Recognition of a Pseudonocardiaceae carrier domain by a nanobody

The site on this carrier domain-containing protein from Pseudonocardiaceae posed a problem of mixed chemistry, because nonpolar side chains lay among acidic ones on a largely helical surface. Covering the former releases ordered water, but burying a carboxylate is costly unless the binder supplies a hydrogen bond or a countercharge. All structures and binding outcomes described here were computed, and none was measured.

Target sequence: MPTPAFDSILLRHLRFAPDGQPLEPDASLRELGLDSMRSVELLFDLEDHYQVTLDEEALNAATFATPRSLYDAVLRAGGSESGALAS

Starting nanobody: EVQLVESGGGLVQAGGSLRLSCAASGFTISGNPATWYRQAPGKEREWVAAILRKGLLLYADSVKGRFTISRDNSKNTVYLQMNSLKPEDTAVYYCNVRKLVGPGISEDYWGQGTQVTVSS

Predicted complex (target, then binder):
């Protein structure tokens, strides 16, 4: 399940997400305004925050379809919430 | 001191080509994502092309097949080859390089922009 920390990063890149509404884990990110430009910026923010690098197999439309699928890809790349705060 | 300097812009007729350069100093571009953006008068800045951390190349649909992003690590320079230019490509083009400077901390470096004008 995506966490509030993950959702806060994601929300910065969604054009149409209403303020104060929780993100549904299976909502369409494209319908919430995630385009190819914002997907690239989001990828960089997630990789920086979780200290991971998504490989080419993870960089596809299915991965960026929903909050759940993107969060799962971060976890599969070795990301964790405890590691995300390491300095 | 960290600097990005764009060059290669100019005036060109429709159908022509230009090659933009983004030369970095003060840090190494290898392994760092690089992105070209553009902004036409009265429009929002838009993404054009990117090199990801593992070297995967991405392009906006409006430029696929016409533009090529590349990087020459020996010259510490990112390029944008623009072919088959259209009046709609007229914009100021900006280079961005995102450098990881600590655990979970990145800095975005921007060039000053270079004007591309495509006349019909």
């Amino acid at each position: 399940m995506p966490t509030p920390a993950f959702d806060s990063i994601l929300l910065r890149h969604l054009r149409f997400a209403p303020d104060g509404q929780p993100l549904e884990p299976d909502a369409s990110l494209r319908e919430l305004g995630l385009d190819s430009m914002r997907s690239v910026e989001l990828l960089f923010d997630l990789e920086d925050h979780y200290q991971v690098t998504l490989d080419e197999e993870a960089l596809n439309a299915a991965t960026f379809a929903t909050p759940r699928s993107l969060y799962d890809a971060v976890l599969r790349a070795g990301g964790s919430e405890s590691g995300a705060l390491a300095s | 001191e960290v600097q990005l300097v764009e060059s290669g812009g100019g005036l060109v007729q429709a159908g022509g080509s230009l090659r933009l350069s983004c030369a970095a100093s003060g840090f190494t571009i290898s392994g760092n994502p690089a992105t070209w953006y553009r902004q036409a008068p009265g429009k929002e800045r838009e993404w054009v092309a990117a090199i990801l951390r593992k070297g995967l190349l991405l392009y906006a649909d409006s430029v696929k097949g016409r533009f090529t992003i590349s990087r020459d690590n020996s010259k510490n320079t990112v390029y944008l080859q623009m072919n088959s230019l259209k009046p709609e490509d007229t914009a100021v083009y900006y280079c961005n390089v995102r450098k990881l400077v600590g655990p979970g901390i990145s800095e975005d470096y921007w060039g000053q922009g270079t004007q591309v004008t495509v006349s019909s």

Numbering is sequential along each chain and follows no antibody scheme. The nanobody began with P33 of CDR1, L52 of CDR2 and R98 of CDR3 against target F44, while its R53 and R98 formed salt bridges to the target's acids. Each trial was compared with the parent sequence, meaning the best design up to that point.

1. With P33L/K54R/L56P/L58M applied, predicted binding was reduced, and the parent sequence was retained. Binder P33, K54 and L56 had rested on target F44, T53 and E56, respectively, but the variant had no reliable pose. Proline at 56 may have strained CDR2, although its effect was not isolated.

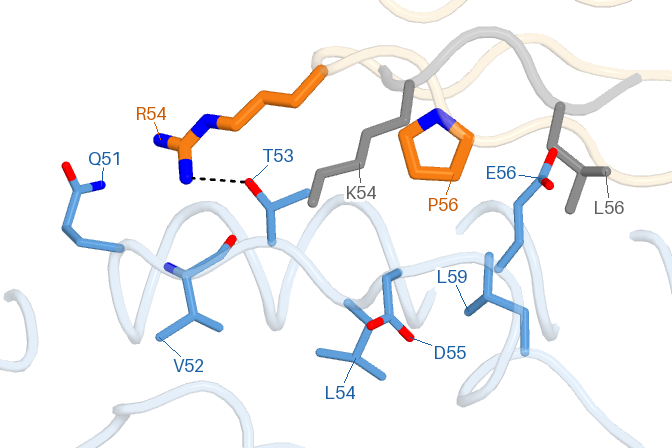
L56P and K54R near target T53 and E56, with old side chains gray, new ones orange and target residues blue. The close-ups each come from a single predicted structure, whose polar contacts are dashed; a bond that most other predictions lack is treated as absent in the text.

2. With P33G/K54R in place, the binder was predicted to outbind the parent sequence, which it replaced. Glycine only grazed target F44, but binder A50 now met that ring. The new arginine lay along target E47, Q51, V52 and T53 and hydrogen-bonded to the Q51 backbone, which may have outweighed the lost proline packing.

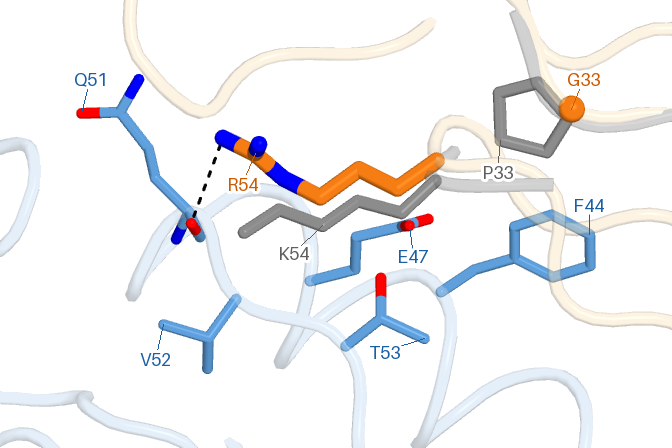
K54R and P33G near target F44, E47 and Q51, with the old binder laid onto the new pose.

3. Modelling N32S/G33L/L52Y/V101I suggested better binding, and all four mutations were carried forward. In a shifted pose, binder L33 covered target V40, E41 and F44, where glycine had offered almost nothing. Binder Y52 packed against target V40, L43 and F44 and hydrogen-bonded to E47, a pairing of ring and hydroxyl that plausibly suited this boundary between nonpolar and acidic surface. Binder S32 made only glancing contact, and I101 no steady contact.

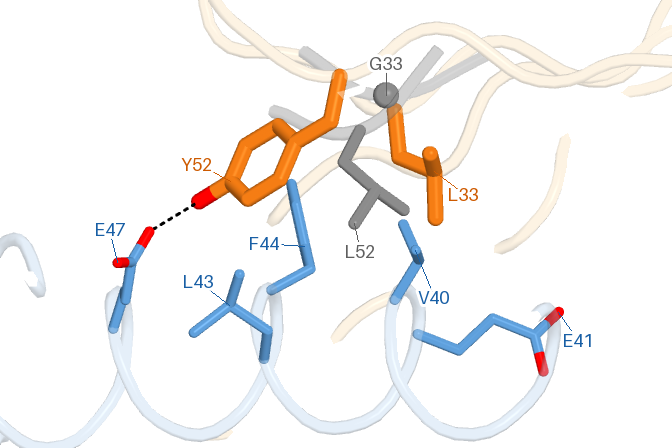
L52Y and G33L near target V40, F44 and E47, with the old binder laid onto the new pose.

4. Carrying L33P/Y52L/L56I/I101V, the binder was expected to bind less readily, so the parent sequence stood. The pose shifted, proline reached only target F44, and leucine at 52 could not hydrogen-bond to target E47. Isoleucine at 56 exchanged target L43 for the acidic D55 and E56, probably poorer partners for a hydrocarbon.

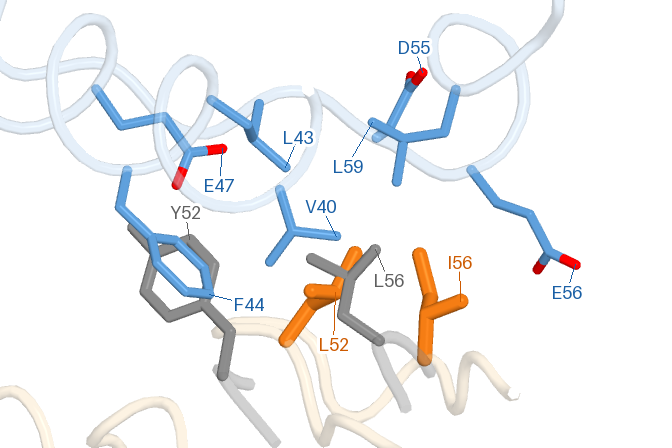
Y52L and L56I near target L43, F44, E47 and E56.

5. L33F/Y52T/R53F/L58Y was predicted to disfavor complex formation strongly and was discarded. No dependable pose emerged. Phenylalanine could not reproduce the salt bridge from binder R53 to target E47, threonine lacked the reach of Y52, and two well-packed leucines had become bulkier rings. Any of these could have contributed.

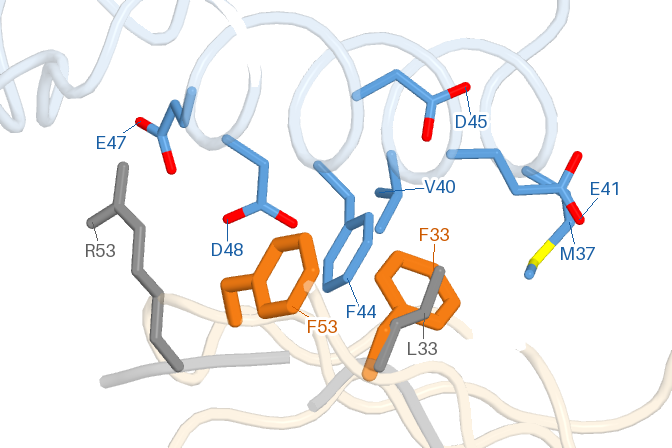
R53F and L33F near target F44 and E47, with the variant laid onto the earlier pose.

6. With A50Y/R53V/L58I/S106R applied, computed binding fell sharply, and the parent sequence was kept. Valine gave up the links from binder R53 to target E47 and the L54 backbone. As the pose shifted, binder positions 35, 50 and 58 all left target M37. A new salt bridge from binder R106 to target D45 apparently could not compensate.

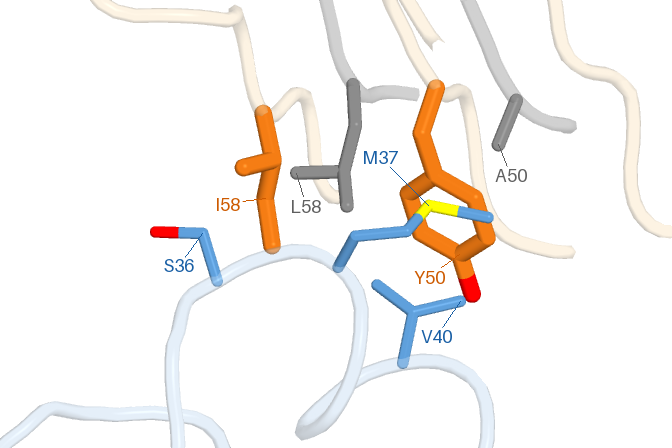
L58I and A50Y near target S36, M37 and V40.

7. With T35I/R53Y/L56Y/L100E in place, the binder was predicted to fall far short of the parent sequence and was dropped. It could not be placed with confidence. Binder T35 had touched target M37, and binder L56 had met target L43 and L59. Removing the R53 cation while adding a carboxylate near target D48 was probably a poor electrostatic match.

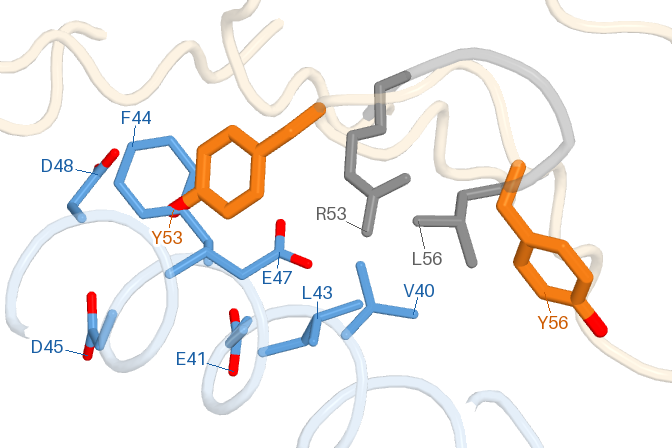
R53Y and L56Y near target L43, E47 and D48, with the variant laid onto the earlier pose.

8. Modelling G31K/K99R suggested essentially unchanged binding, and the parent sequence remained. Both new side chains merely brushed target F44, much as G31 had, while K99 had made no steady contact. Added positive charge seemed to offer little without an acidic partner.

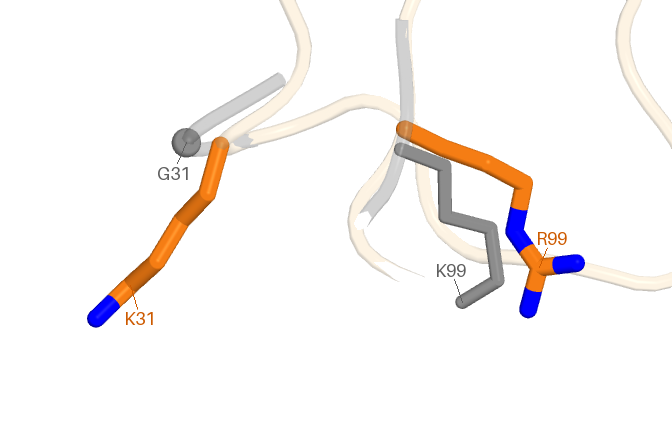
G31K and K99R, with no target residue close enough to be drawn.

9. Carrying L33D/R98K, the binder was expected to bind far less readily, and the pair was rejected. No credible pose was found. Aspartate put a charge where leucine had covered target V40, E41 and F44. Lysine kept the charge of binder R98 but lacked the flat guanidinium group, which may have helped it both pack on target F44 and pair with D45.

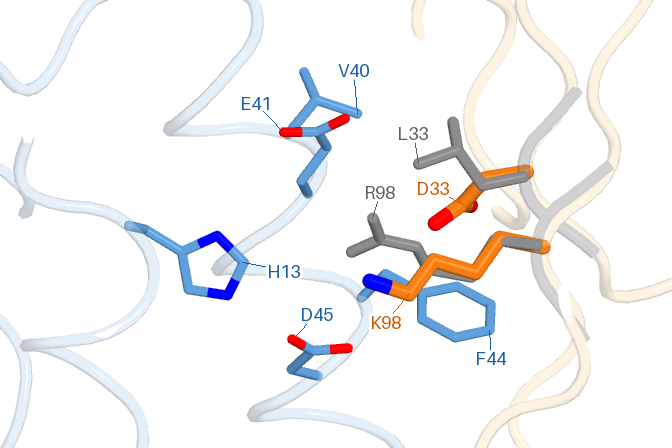
R98K and L33D near target E41, F44 and D45, with the variant laid onto the earlier pose.

10. L33H/L58V was predicted to hinder complex formation severely and was not kept. The binder's position became uncertain. Histidine brought a polar ring to the L33 site, and valine shortened a side chain that had spanned target S36, M37 and V40, so nonpolar packing may have suffered in either place.

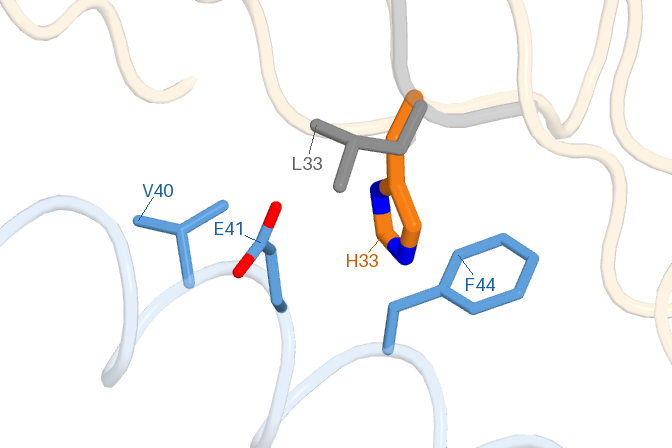
L33H near target V40, E41 and F44, with the variant laid onto the earlier pose.

11. With L56V/L58R applied, predicted binding was reduced, leaving the parent sequence in place. Valine lost hold of target L43 and L59. In a different pose, arginine abandoned target S36, M37 and V40 for F44 and a salt bridge with E47. The ion pair apparently did not repay the loss of both leucines.

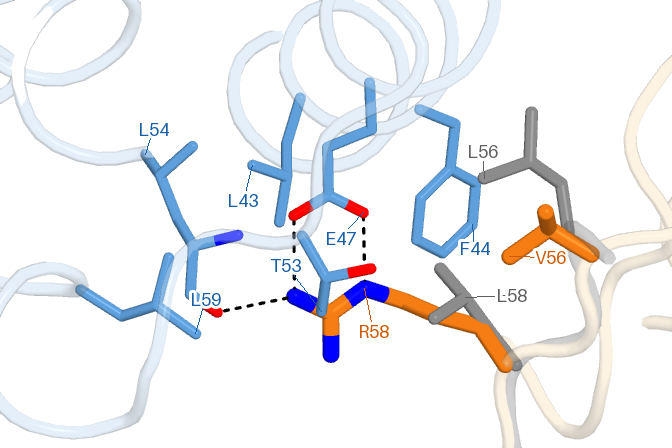
L58R and L56V near target L43, E47 and L59, with the old binder laid onto the new pose.

12. With S32N/A34L/R54K/D108S in place, the binder was predicted to outbind the parent sequence and succeeded it. None of the four positions made more than glancing contact before or after, so the effect was presumably indirect. In CDR3, the G104 backbone gained hydrogen bonds to target R12 and D48, and S106 packed against target F44, while R98 lost its salt bridge to target D45. The mutations may have repositioned the loop or, through D108S, eased repulsion from the acidic surface.

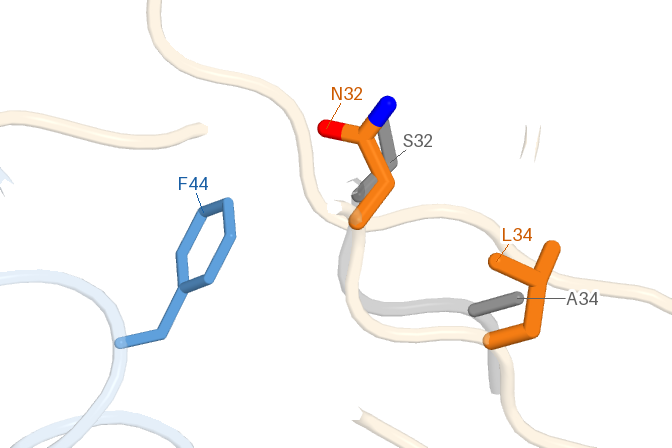
S32N and A34L, with target F44.

13. Modelling L100W/P103L/G104Y/S106R suggested much poorer binding, and the parent sequence was retained. The variant had no reliable pose. Binder L100 had covered target F44 and D48, P103 had met target L85, and S106 had hydrogen-bonded to target D45. Larger residues, including one at the hydrogen-bonding G104, may have disrupted this closely fitted loop.

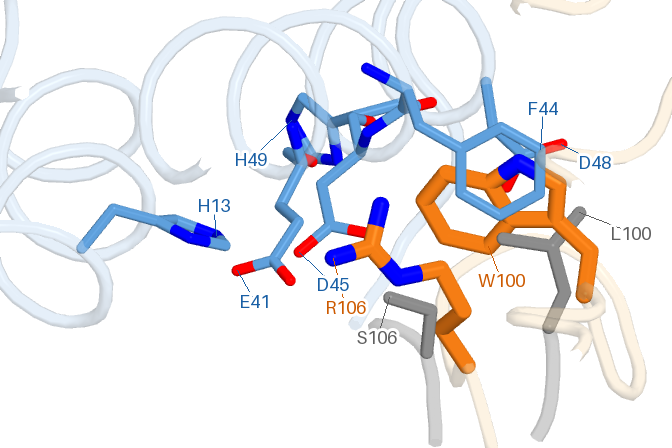
S106R and L100W near target F44, D45 and D48, with the variant laid onto the earlier pose.

14. Carrying N32V/L33A/T35S/S106T, the binder was expected to bind much less readily and was set aside. Its placement was unresolved. Alanine and serine trimmed the side chains that had met target V40, E41, F44 and M37. Lost bulk alone was an incomplete explanation, since glycine at 33 had been tolerated in an earlier pose.

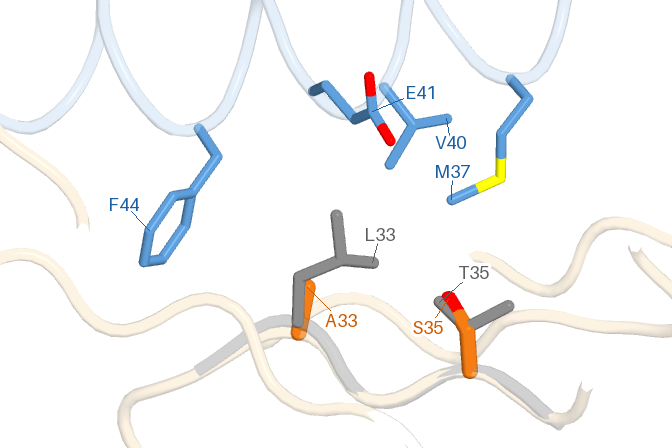
L33A and T35S near target M37, V40 and F44, with the variant laid onto the earlier pose.

15. L33P/Y52L/L56I/G102P was predicted to disfavor complex formation and was not adopted. As in trial 4, the pose shifted, positions 33 and 52 lost packing, and the tyrosine's hydrogen bond to target E47 disappeared. Binder R98 also lost the salt bridge it had by then formed with target E41. Framework E44 paired with target R15 but came close to the like-charged target D35.

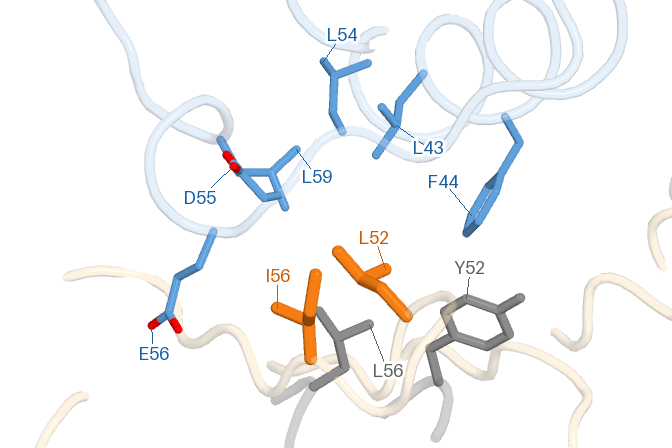
Y52L and L56I near target L43, F44 and E56, with the old binder laid onto the new pose.

16. With L58Y/L100R applied, computed binding was greatly reduced, and the parent sequence stood. Tyrosine touched target V40 in place of S36 and M37. Arginine formed a salt bridge with target D48 but no longer covered F44, again suggesting that an ion pair was a poor trade for leucine packing.

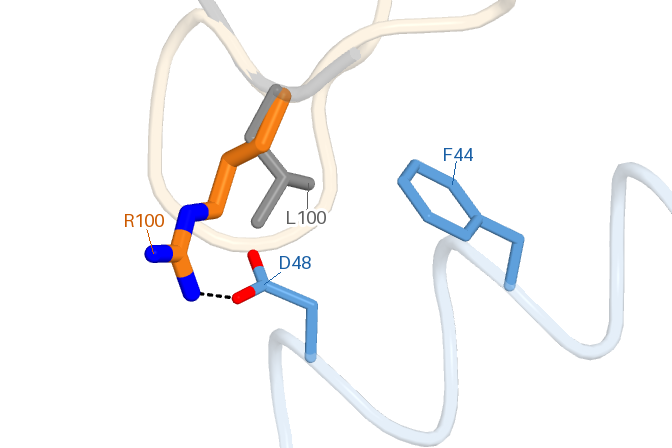
L100R near target F44 and D48.

17. With Y52V/L58K/I105W/S106I in place, the binder was predicted to trail the parent sequence by a wide margin and was discarded. No trustworthy pose resulted. The mutations removed the hydroxyls that had bonded to target E47 and D45, charged the side chain that had met target M37, and enlarged the peripheral binder residue 105. Their effects could not be separated.

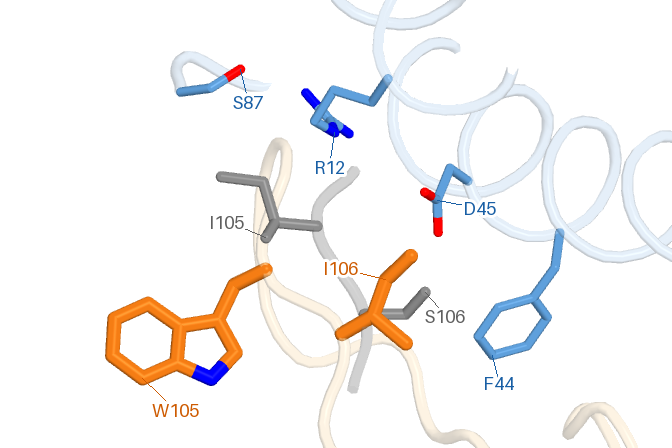
S106I and I105W near target R12, F44 and D45, with the variant laid onto the earlier pose.

18. Modelling N32I/L33F/R53G/R98K suggested far poorer binding, so the parent sequence was kept. The variant could not be placed reliably. Glycine erased the contacts of binder R53 with target E47, T53 and the L54 backbone. L33F and R98K had each appeared in an earlier unfavorable combination, though never alone.

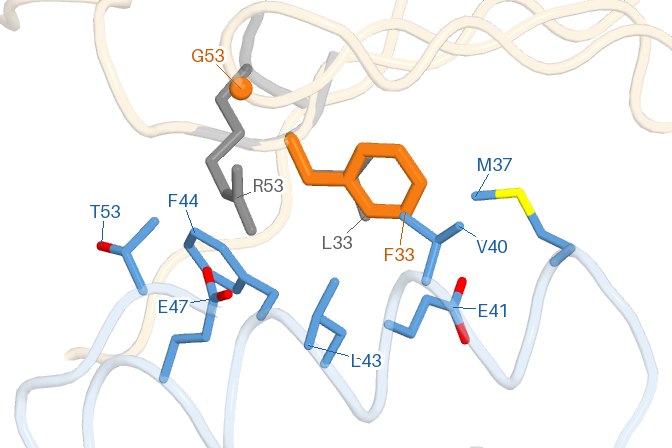
L33F and R53G near target F44, E47 and T53, with the variant laid onto the earlier pose.

19. Carrying G55S/P103G, the binder was expected to bind far less readily, and neither mutation was retained. Serine gained a hydrogen bond to target E56, and binder R98 regained its salt bridge to target D45. However, the proline's packing on target L85 vanished, as did both backbone hydrogen bonds of binder G104. Proline may have held CDR3 in shape, although G55S could also have contributed.

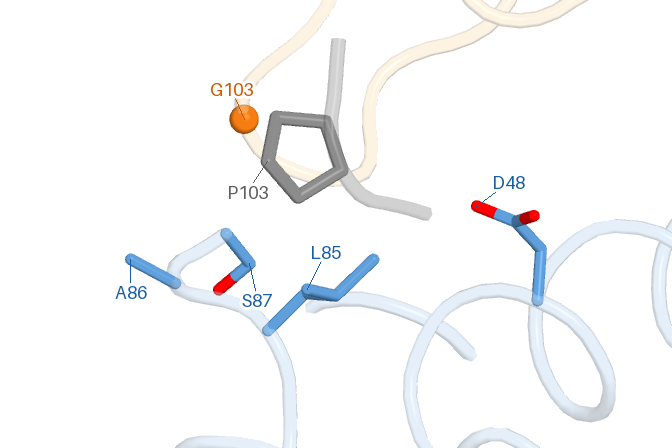
P103G near target D48, L85, A86 and S87.

The best design came from trial 12. It differed from the start by P33L/A34L/L52Y/V101I/D108S, had a confidently modelled interface and was predicted to bind far better.

Final nanobody: EVQLVESGGGLVQAGGSLRLSCAASGFTISGNLLTWYRQAPGKEREWVAAIYRKGLLLYADSVKGRFTISRDNSKNTVYLQMNSLKPEDTAVYYCNVRKLIGPGISESYWGQGTQVTVSS

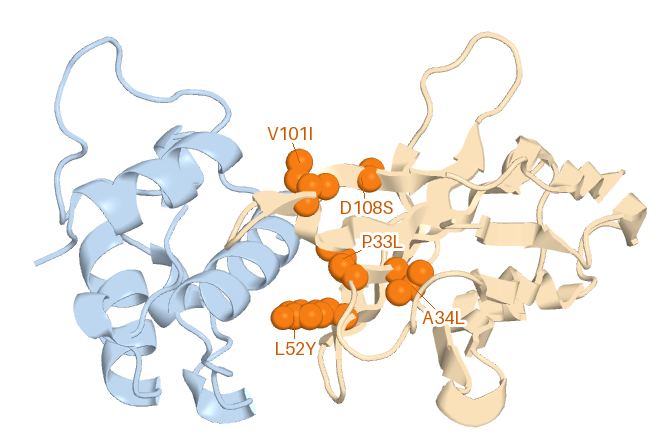
The final complex, with the target pale blue, the binder pale orange and side chains that differ from the start shown as orange spheres.

The predictions favored enclosing target F44 with binder L33, Y52, R98, L100 and S106. They also favored leucine at binder 56 against target L43 and L59, and at 58 against target M37, which the small binder residues T35 and A50 helped to cover. The surrounding acids were best met by tyrosine at 52 and arginine at 53 for target E47, arginine at 98 for target E41, and serine at 106 for target D45. In CDR3, the preferred arrangement had proline at 103 against target L85 and glycine at 104, its backbone bonded to target R12 and D48.

Because mutations came in groups, these preferences remained inferences. The predictions argued against removing binder R53, putting polar or aromatic residues at 33, crowding or loosening the tip of CDR3, and trading packed leucines for charged side chains, even when a new salt bridge resulted.